The target is a protease inhibitor I42 family protein from Desulfovibrionaceae. The site is a patch of β-strands and adjoining loops, and the binder is a 113-residue nanobody.

Target sequence: MLFCNGCGMFGLGGPGDVVEQLGYGDKSARVTLEPGETLRLVVRDPGDGGYVFSGTVFDPKVLDLIKVYDEDPETAMLGDFGARHFIFRALRGGETDVVIKIERPGQTPEEYQRQPVTVE

Starting nanobody: QVQLQESGGGLVQPGGSLRLSCAASGTILSENDVGWYRQAPGKERELVASIFSNGFLAYAESVEGRFTISRDNVKNTLYLQMNSLKPEDTAMYYCRDADTNSWGQGTQVTVSS

Co-folded model of the target and the binder:
Amino acid sequence: MLFCNGCGMFGLGGPGDVVEQLGYGDKSARVTLEPGETLRLVVRDPGDGGYVFSGTVFDPKVLDLIKVYDEDPETAMLGDFGARHFIFRALRGGETDVVIKIERPGQTPEEYQRQPVTVE
Amino acid sequence: QVQLQESGGGLVQPGGSLRLSCAASGTILSENDVGWYRQAPGKERELVASIFSNGFLAYAESVEGRFTISRDNVKNTLYLQMNSLKPEDTAMYYCRDADTNSWGQGTQVTVSS
């Protein structure tokens, strides 16, 4: 059971450490977590191509998806369409990819980003 | 008082389909993060699929492409369409409202080999 002693929904002060993966640099780089640690996966909005985020796929024996929320674009960063934050908790040892899907209305969802995760 | 009532489970052959329903009262499913979980004997409860208040979907890798979560906001009911069922899908299936941390009593799905 996860306990959060007076912290907000953003993982502050909870059990385990928070590992943050930003949408910069090598997006395929493997993230390693220990059981109980939290991953905050930050995925840039797909922009103005008519795509929207549609879903995510992962192995729930390895990770628990706790929360999904949006961050508005920063006005000082031209071309920034915002980001979606995915808060995962590592459950047990294992490996999974976190696949983020996007779609255009009326079309089949497609893979936008794949984040390999190892819990050990 | 929040009440979640699952139905639609049963015995089905491999390759078959079932549709689970979760009728809710005392909460508004369209405003909350809601989902389906399952627990097989001797296993821990695990996520199957969820739909977040903003419409975002999450699926377990093991059910992706076979199961579809949806909700009917007028009936305040959450659904799980399960296709191409496998023996590994045998479990008690639970509806959850994450915002109220409420669970239903579950509905049994058994896929006989």

All structures and effects on binding here are computed, not measured, and reflect how a structure prediction model judges the interface. Numbering runs sequentially along each chain rather than following an antibody scheme.

At the start, the binder's CDR2 lies along a target strand, with L57, Y59 and framework E61 making backbone hydrogen bonds to target S54, T56 and F58. Each candidate is made from the best design so far, the template, and compared with it.

## Candidate 1: Y59W

The model suggests that Y59W enhances recognition of the target. This CDR2 position keeps its backbone hydrogen bonds to target T56 and F58, and tryptophan adds packing against target V57. Binder L47 also gains contact with target P60. The larger ring probably covers the strand better, and W59 joins the template.

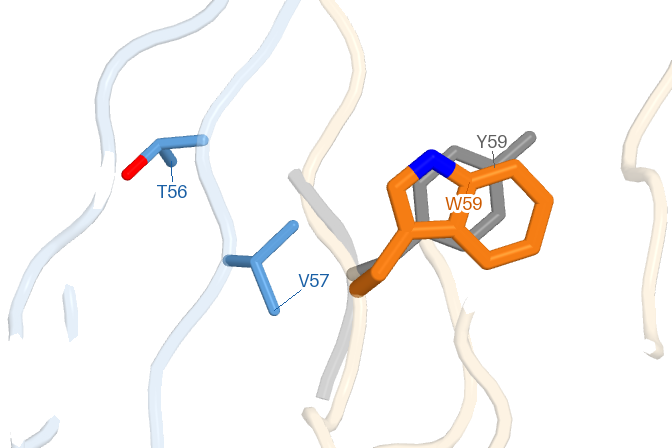
Y59W beside target T56 and V57, with the old side chain gray, the new one orange and target residues blue. Only one of the repeated predictions is pictured each time, with dashes for its possible hydrogen bonds; the text counts only contacts that most of the models share.

## Candidate 2: A98P

A98P is predicted to make the nanobody bind no differently. Neither alanine nor proline at this CDR3 position holds a lasting contact with the target. Binder F56 loses its contact with target V68 at no evident cost, and the template stays.

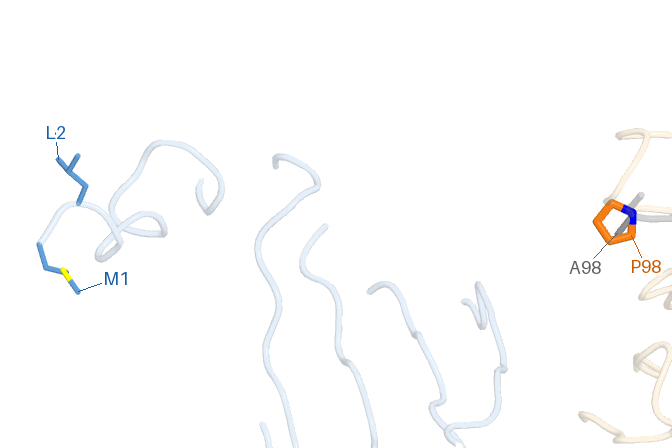
A98P shown with target M1 and L2.

## Candidate 3: F56L/R96W

Once F56L/R96W is introduced, the nanobody is expected to bind more weakly. In CDR2, leucine still meets target F53, G55, V68 and F86, but gives up the ring's contacts with S54 and T56. Position 96 in CDR3 has no stable contact either way, so the leucine is the likelier cause, though the two changes are not separated. Neither is kept.

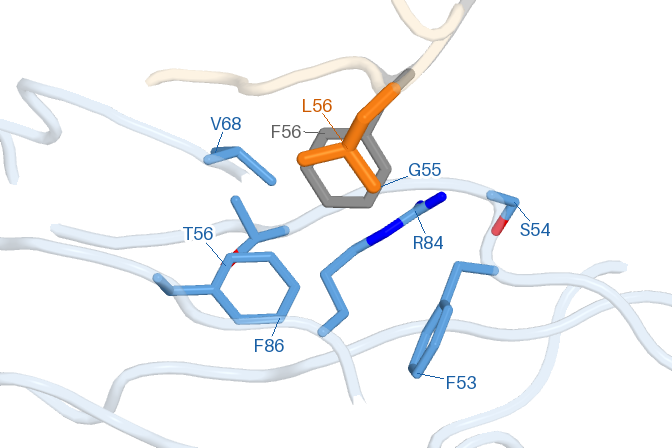
F56L among target F53, S54, G55, T56, V68, R84 and F86.

## Candidate 4: D99R

Relative to the template, D99R keeps predicted affinity at baseline. It reverses a charge in CDR3, but neither side chain has a regular partner on the target, which probably explains the indifference. D99 stays.

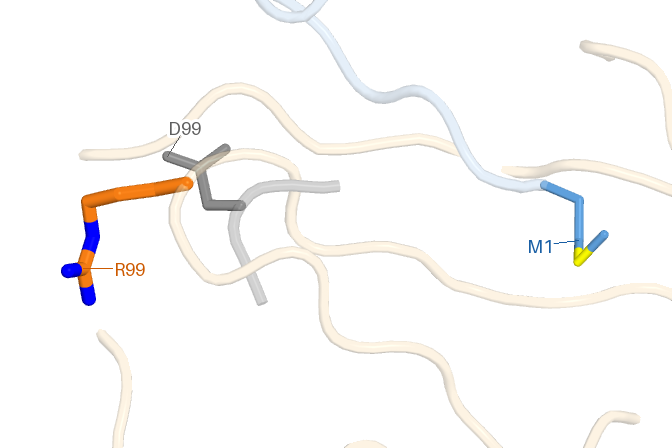
D99R shown with target M1.

## Candidate 5: D99L

The model suggests that D99L does not affect recognition. A hydrophobic side chain finds no more to hold here than either charged one does, and the template is unchanged.

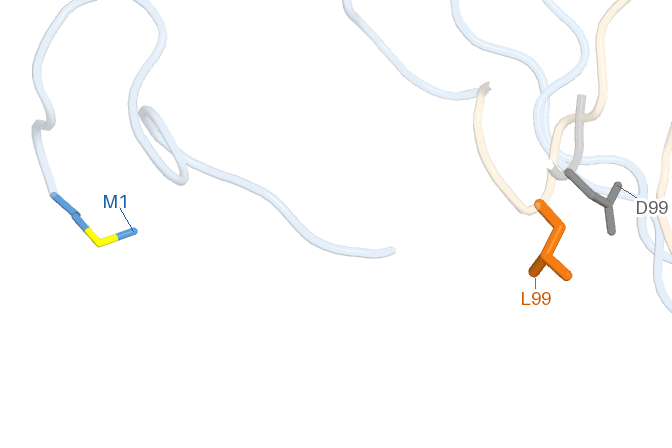
D99L shown with target M1.

## Candidate 6: L57Y/A98R

L57Y/A98R leaves the nanobody binding about as well in the prediction. Tyrosine preserves the CDR2 backbone hydrogen bonds to target S54 and T56, while arginine reaches from CDR3 to bond with the backbone of target L65. That extra bond brings no net gain for the pair, and both changes are dropped.

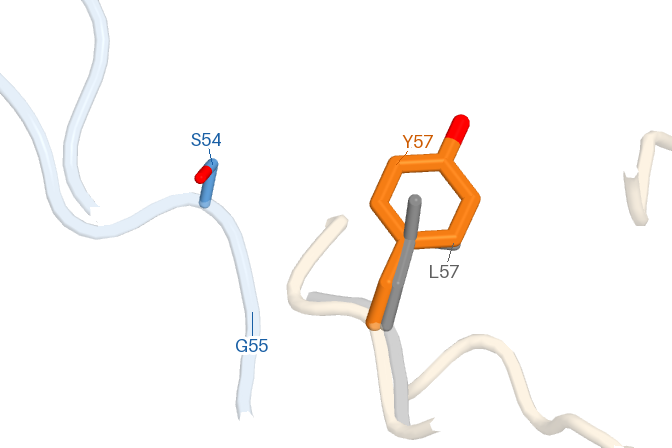
L57Y beside target S54 and G55.

## Candidate 7: F56D/L57P

With F56D/L57P, the nanobody becomes a tighter predicted binder. Aspartate trades the ring's broad packing for contact and a salt bridge with target R84. Proline, which has no backbone NH to donate, loses the hydrogen bond to target S54, but keeps the one to T56 and rests against S54 and G55. Binder F52 gains packing with target K67, and binder A58 with target T56.

The charge pair may help, as may a stiffer CDR2, but neither change can be credited alone. Both join W59 in the template.

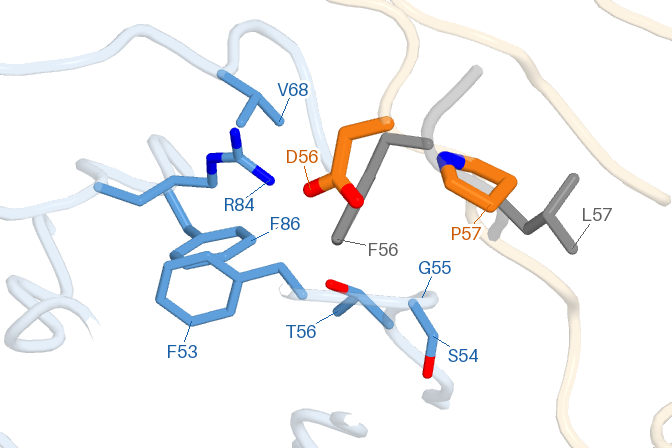
F56D/L57P among target F53, S54, G55, T56, V68, R84 and F86.

## Candidate 8: F52M

Against this template, F52M keeps computed affinity level. Methionine lies against target L65, K67 and V68 as phenylalanine does, and binder N54 picks up contact with target V68. A long, flexible hydrophobe seems able to stand in for this CDR2 ring, but F52 is retained.

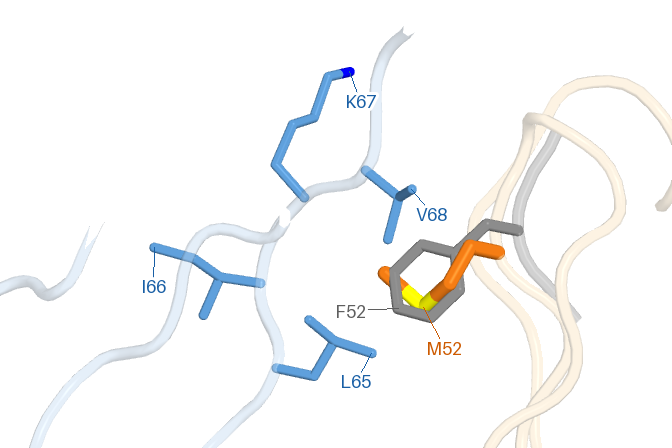
F52M beside target L65, I66, K67 and V68.

## Candidate 9: F52N

The model suggests that F52N hinders recognition. Asparagine loses target L65 and K67 and only grazes V68, while binder D56 stops packing against target R84. A short polar side chain is probably a poor cover for this patch, where even the lysine offers a hydrocarbon stem. F52 stays.

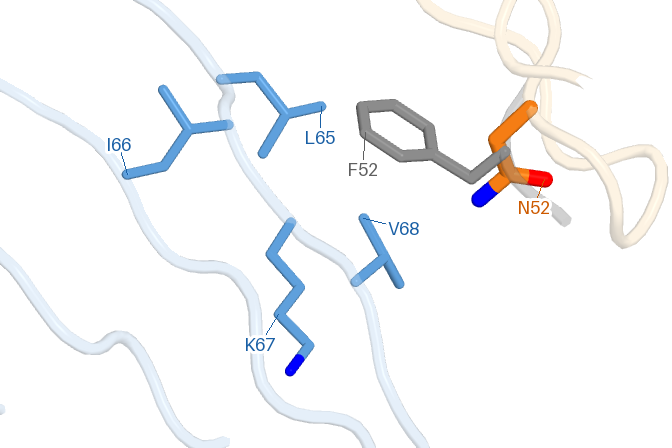
F52N beside target L65, I66, K67 and V68.

## Candidate 10: N54D

N54D is predicted to make the nanobody bind far worse. The CDR2 asparagine only brushes target V68, D70 and R84. Aspartate forms a salt bridge with R84 but also puts its negative charge near D70, and binder L47 loses target P60. Repulsion plausibly outweighs the new bridge, a reason to check every neighbour of an added charge. The change is dropped.

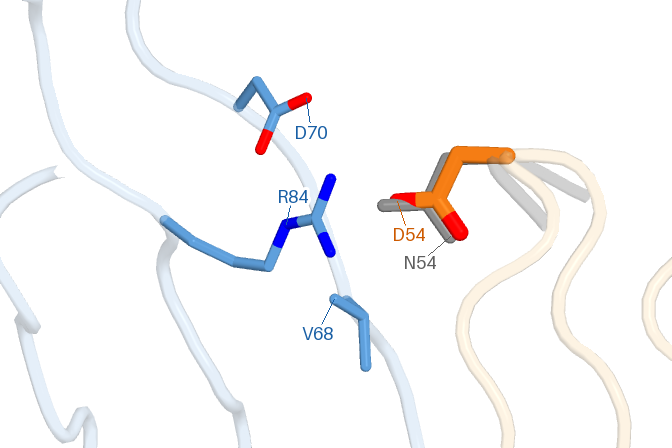
N54D with target V68, D70 and R84.

## Candidate 11: D33I/D56N

Once D33I/D56N is introduced, modelled binding is neither tighter nor weaker. In CDR1, isoleucine gives up a salt bridge to target K67 and hardly reaches I66. N56 replaces the salt bridge to target R84 with hydrogen bonds to T56 and R84, and packs against V68 and R84. Binder N54 gains a hydrogen bond to target D70. Gains and losses may cancel or may all be small, and the template stands.

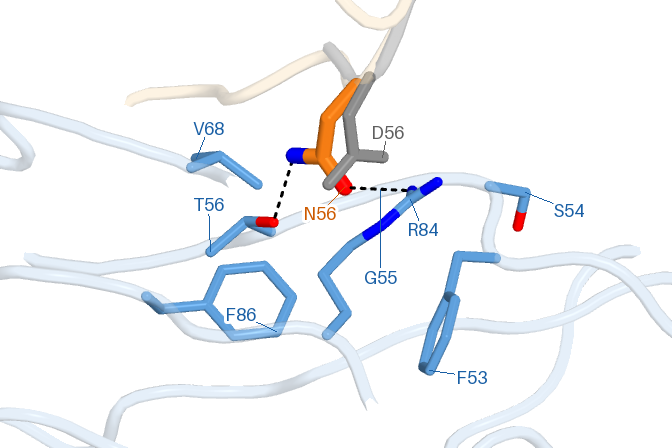
D56N among target F53, S54, G55, T56, V68, R84 and F86.

## Candidate 12: D33V/W59M

Compared with the template, D33V/W59M holds predicted affinity at baseline. Valine loses the salt bridge to target K67. Methionine keeps the backbone bonds but lacks the contact that tryptophan now makes with target G55. Binder A58 shifts from target T56 to F58, which binder L47 no longer touches. The contacts do not explain why these losses are tolerated. Neither change is adopted.

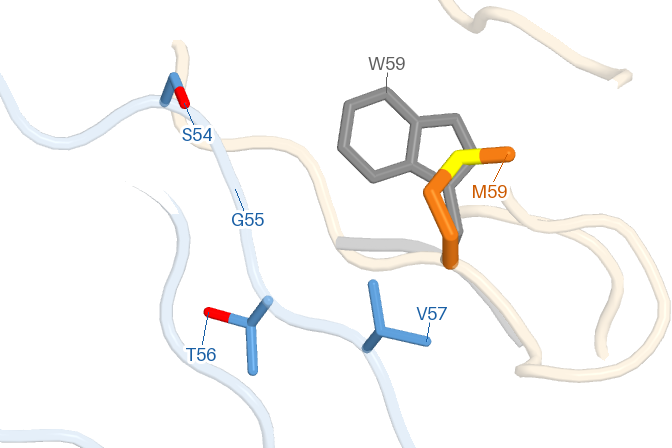
W59M beside target S54, G55, T56 and V57.

## Candidate 13: D56H

The model suggests that D56H enhances recognition. The salt bridge goes, but histidine packs against target F53, G55, V68, R84 and F86 and hydrogen bonds to T56 and R84. Binder N54 also bonds to target D70.

Histidine seems to combine much of phenylalanine's coverage with asparagine's polar bonds, which suits a surface that is part hydrophobic and part polar. The template now carries H56, P57 and W59.

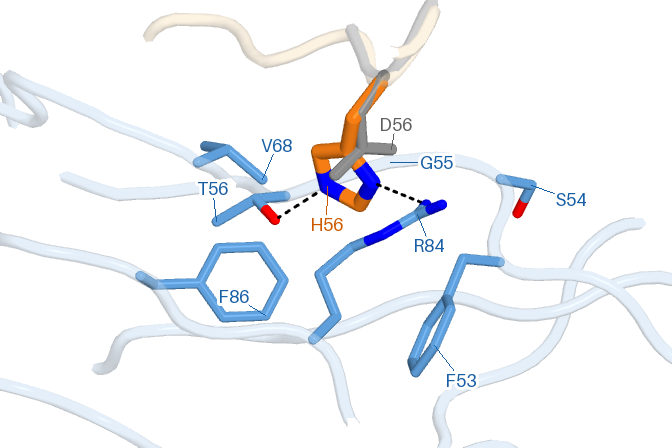
D56H among target F53, S54, G55, T56, V68, R84 and F86.

## Candidate 14: D33S

D33S is expected to make the nanobody bind no differently. Serine loses the salt bridge to target K67 and finds no replacement, while binder N54 gains contact with target V68. This single change suggests that the bridge contributes little overall. D33 remains.

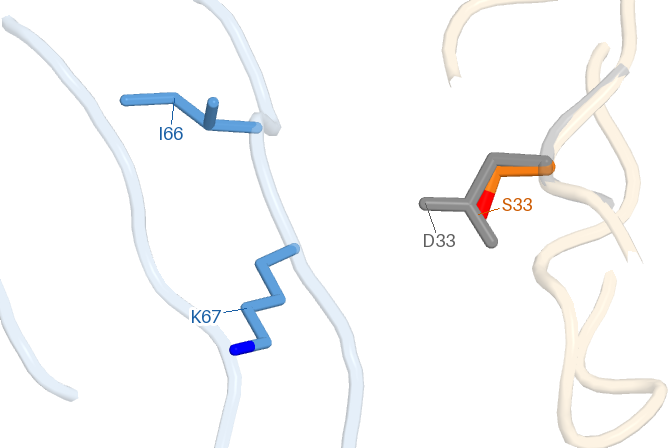
D33S beside target I66 and K67.

## Candidate 15: H56V

With H56V, the nanobody becomes a far weaker binder in the prediction. Valine touches only target R84, losing histidine's other packing and its hydrogen bonds. The bond from binder N54 to target D70 also disappears. Valine is probably too short to span this surface and has no polar group to compensate, so H56 stays.

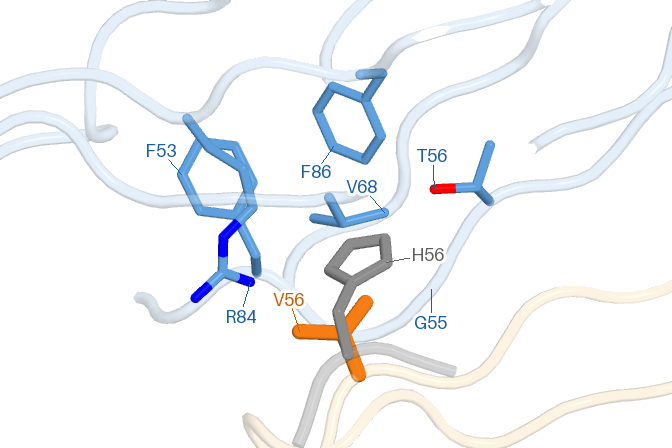
H56V among target F53, G55, T56, V68, R84 and F86.

## Candidate 16: F52L/W59Y

With the template as the baseline, F52L/W59Y lowers predicted affinity. Leucine still meets target L65, K67 and V68, while tyrosine keeps the backbone bonds but loses target G55. Binder D33 and E46 lose their salt bridges to target K67 and K61, and binder L47 leaves target F58. In return, binder N54 bonds to the backbone of target V68 and binder A58 meets target F58.

The result fits the earlier preference for tryptophan over tyrosine, but leucine may share the blame. Both are dropped.

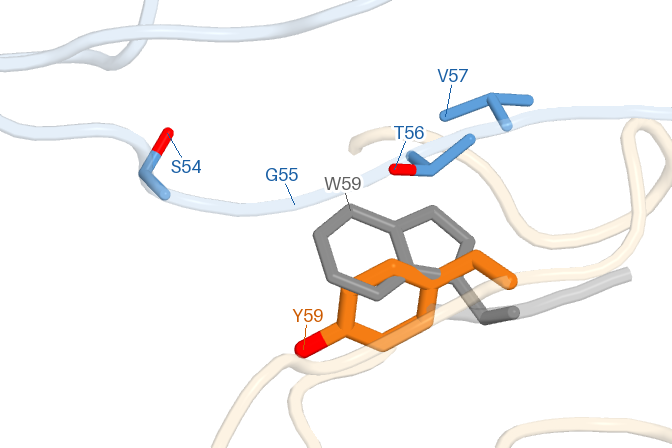
W59Y beside target S54, G55, T56 and V57.

## Candidate 17: N54W/W59M

The model suggests that N54W/W59M severely hinders recognition. W54 exchanges the hydrogen bond to target D70 for one to the V68 backbone, and packs against V68 and R84. M59 loses target G55, binder H56 loses packing with target F53 and R84, and binder D33 loses its salt bridge.

Since W59M is tolerated in candidate 12, the likelier problem is a bulky W54 crowding H56, although that comparison involves a different template and partner change. Neither is kept.

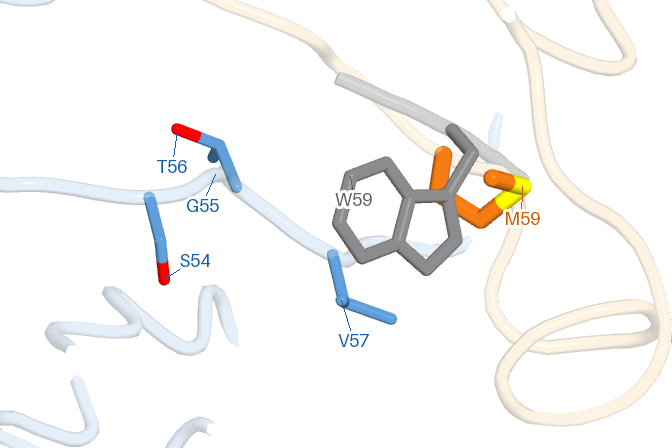
W59M beside target S54, G55, T56 and V57.

## Candidate 18: D33S/H56L

D33S/H56L is predicted to make the nanobody bind far worse. Leucine keeps target F53, G55, V68 and F86, but loses the packing with R84 and the hydrogen bonds to T56 and R84. Serine again drops the bridge to target K67, while binder N54 and L47 lose target D70 and P60, respectively. Because D33S alone is neutral on this template, the loss points to H56L and suggests that hydrophobic packing cannot replace histidine's polar contacts. The template stays.

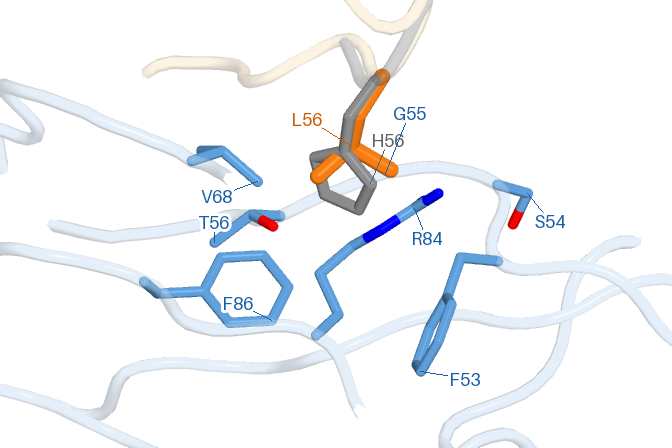
H56L among target F53, S54, G55, T56, V68, R84 and F86.

## The resulting design

The best design is candidate 13, which differs from the start by F56H/L57P/Y59W. It is predicted to bind far better than the starting nanobody, and its interface is modelled with confidence.

Final sequence: QVQLQESGGGLVQPGGSLRLSCAASGTILSENDVGWYRQAPGKERELVASIFSNGHPAWAESVEGRFTISRDNVKNTLYLQMNSLKPEDTAMYYCRDADTNSWGQGTQVTVSS

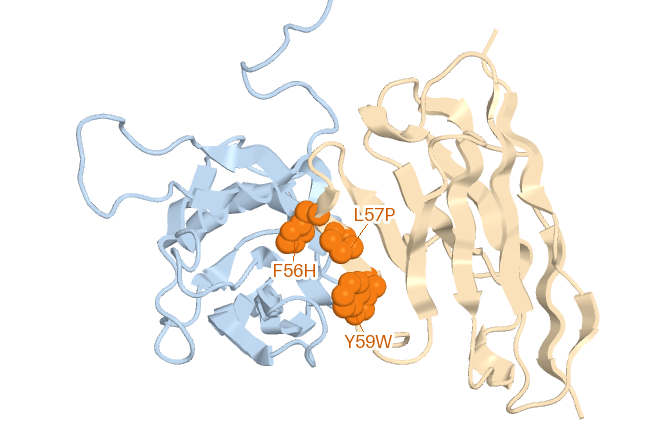
The whole final complex, with the target pale blue, the binder pale orange and the side chains that differ from the start as orange spheres.

The predictions favor a binder whose CDR2 pairs with the target strand, with P57, W59 and framework E61 bonding to the backbone of target T56 and F58. Other framework residues surround this core, though none is varied: L47, A60 and E64 pack against the target, and E44, E46 and E64 form salt bridges with target R92, K61 and K101.

At binder position 56, the favored side chain is histidine, which both covers the hydrophobic patch and bonds to target T56 and R84. Proline fits at 57, although its benefit is never isolated, and tryptophan is preferred to tyrosine at 59. Position 52 wants a sizeable hydrophobe such as phenylalanine or methionine, and 54 does best with the neutral asparagine. Changes at 33, 98 and 99 bring no gain.

For predicted affinity, avoid valine or leucine at 56, a short polar residue at 52, a negative charge at 54 next to target D70, and probably a bulky ring at 54 as well.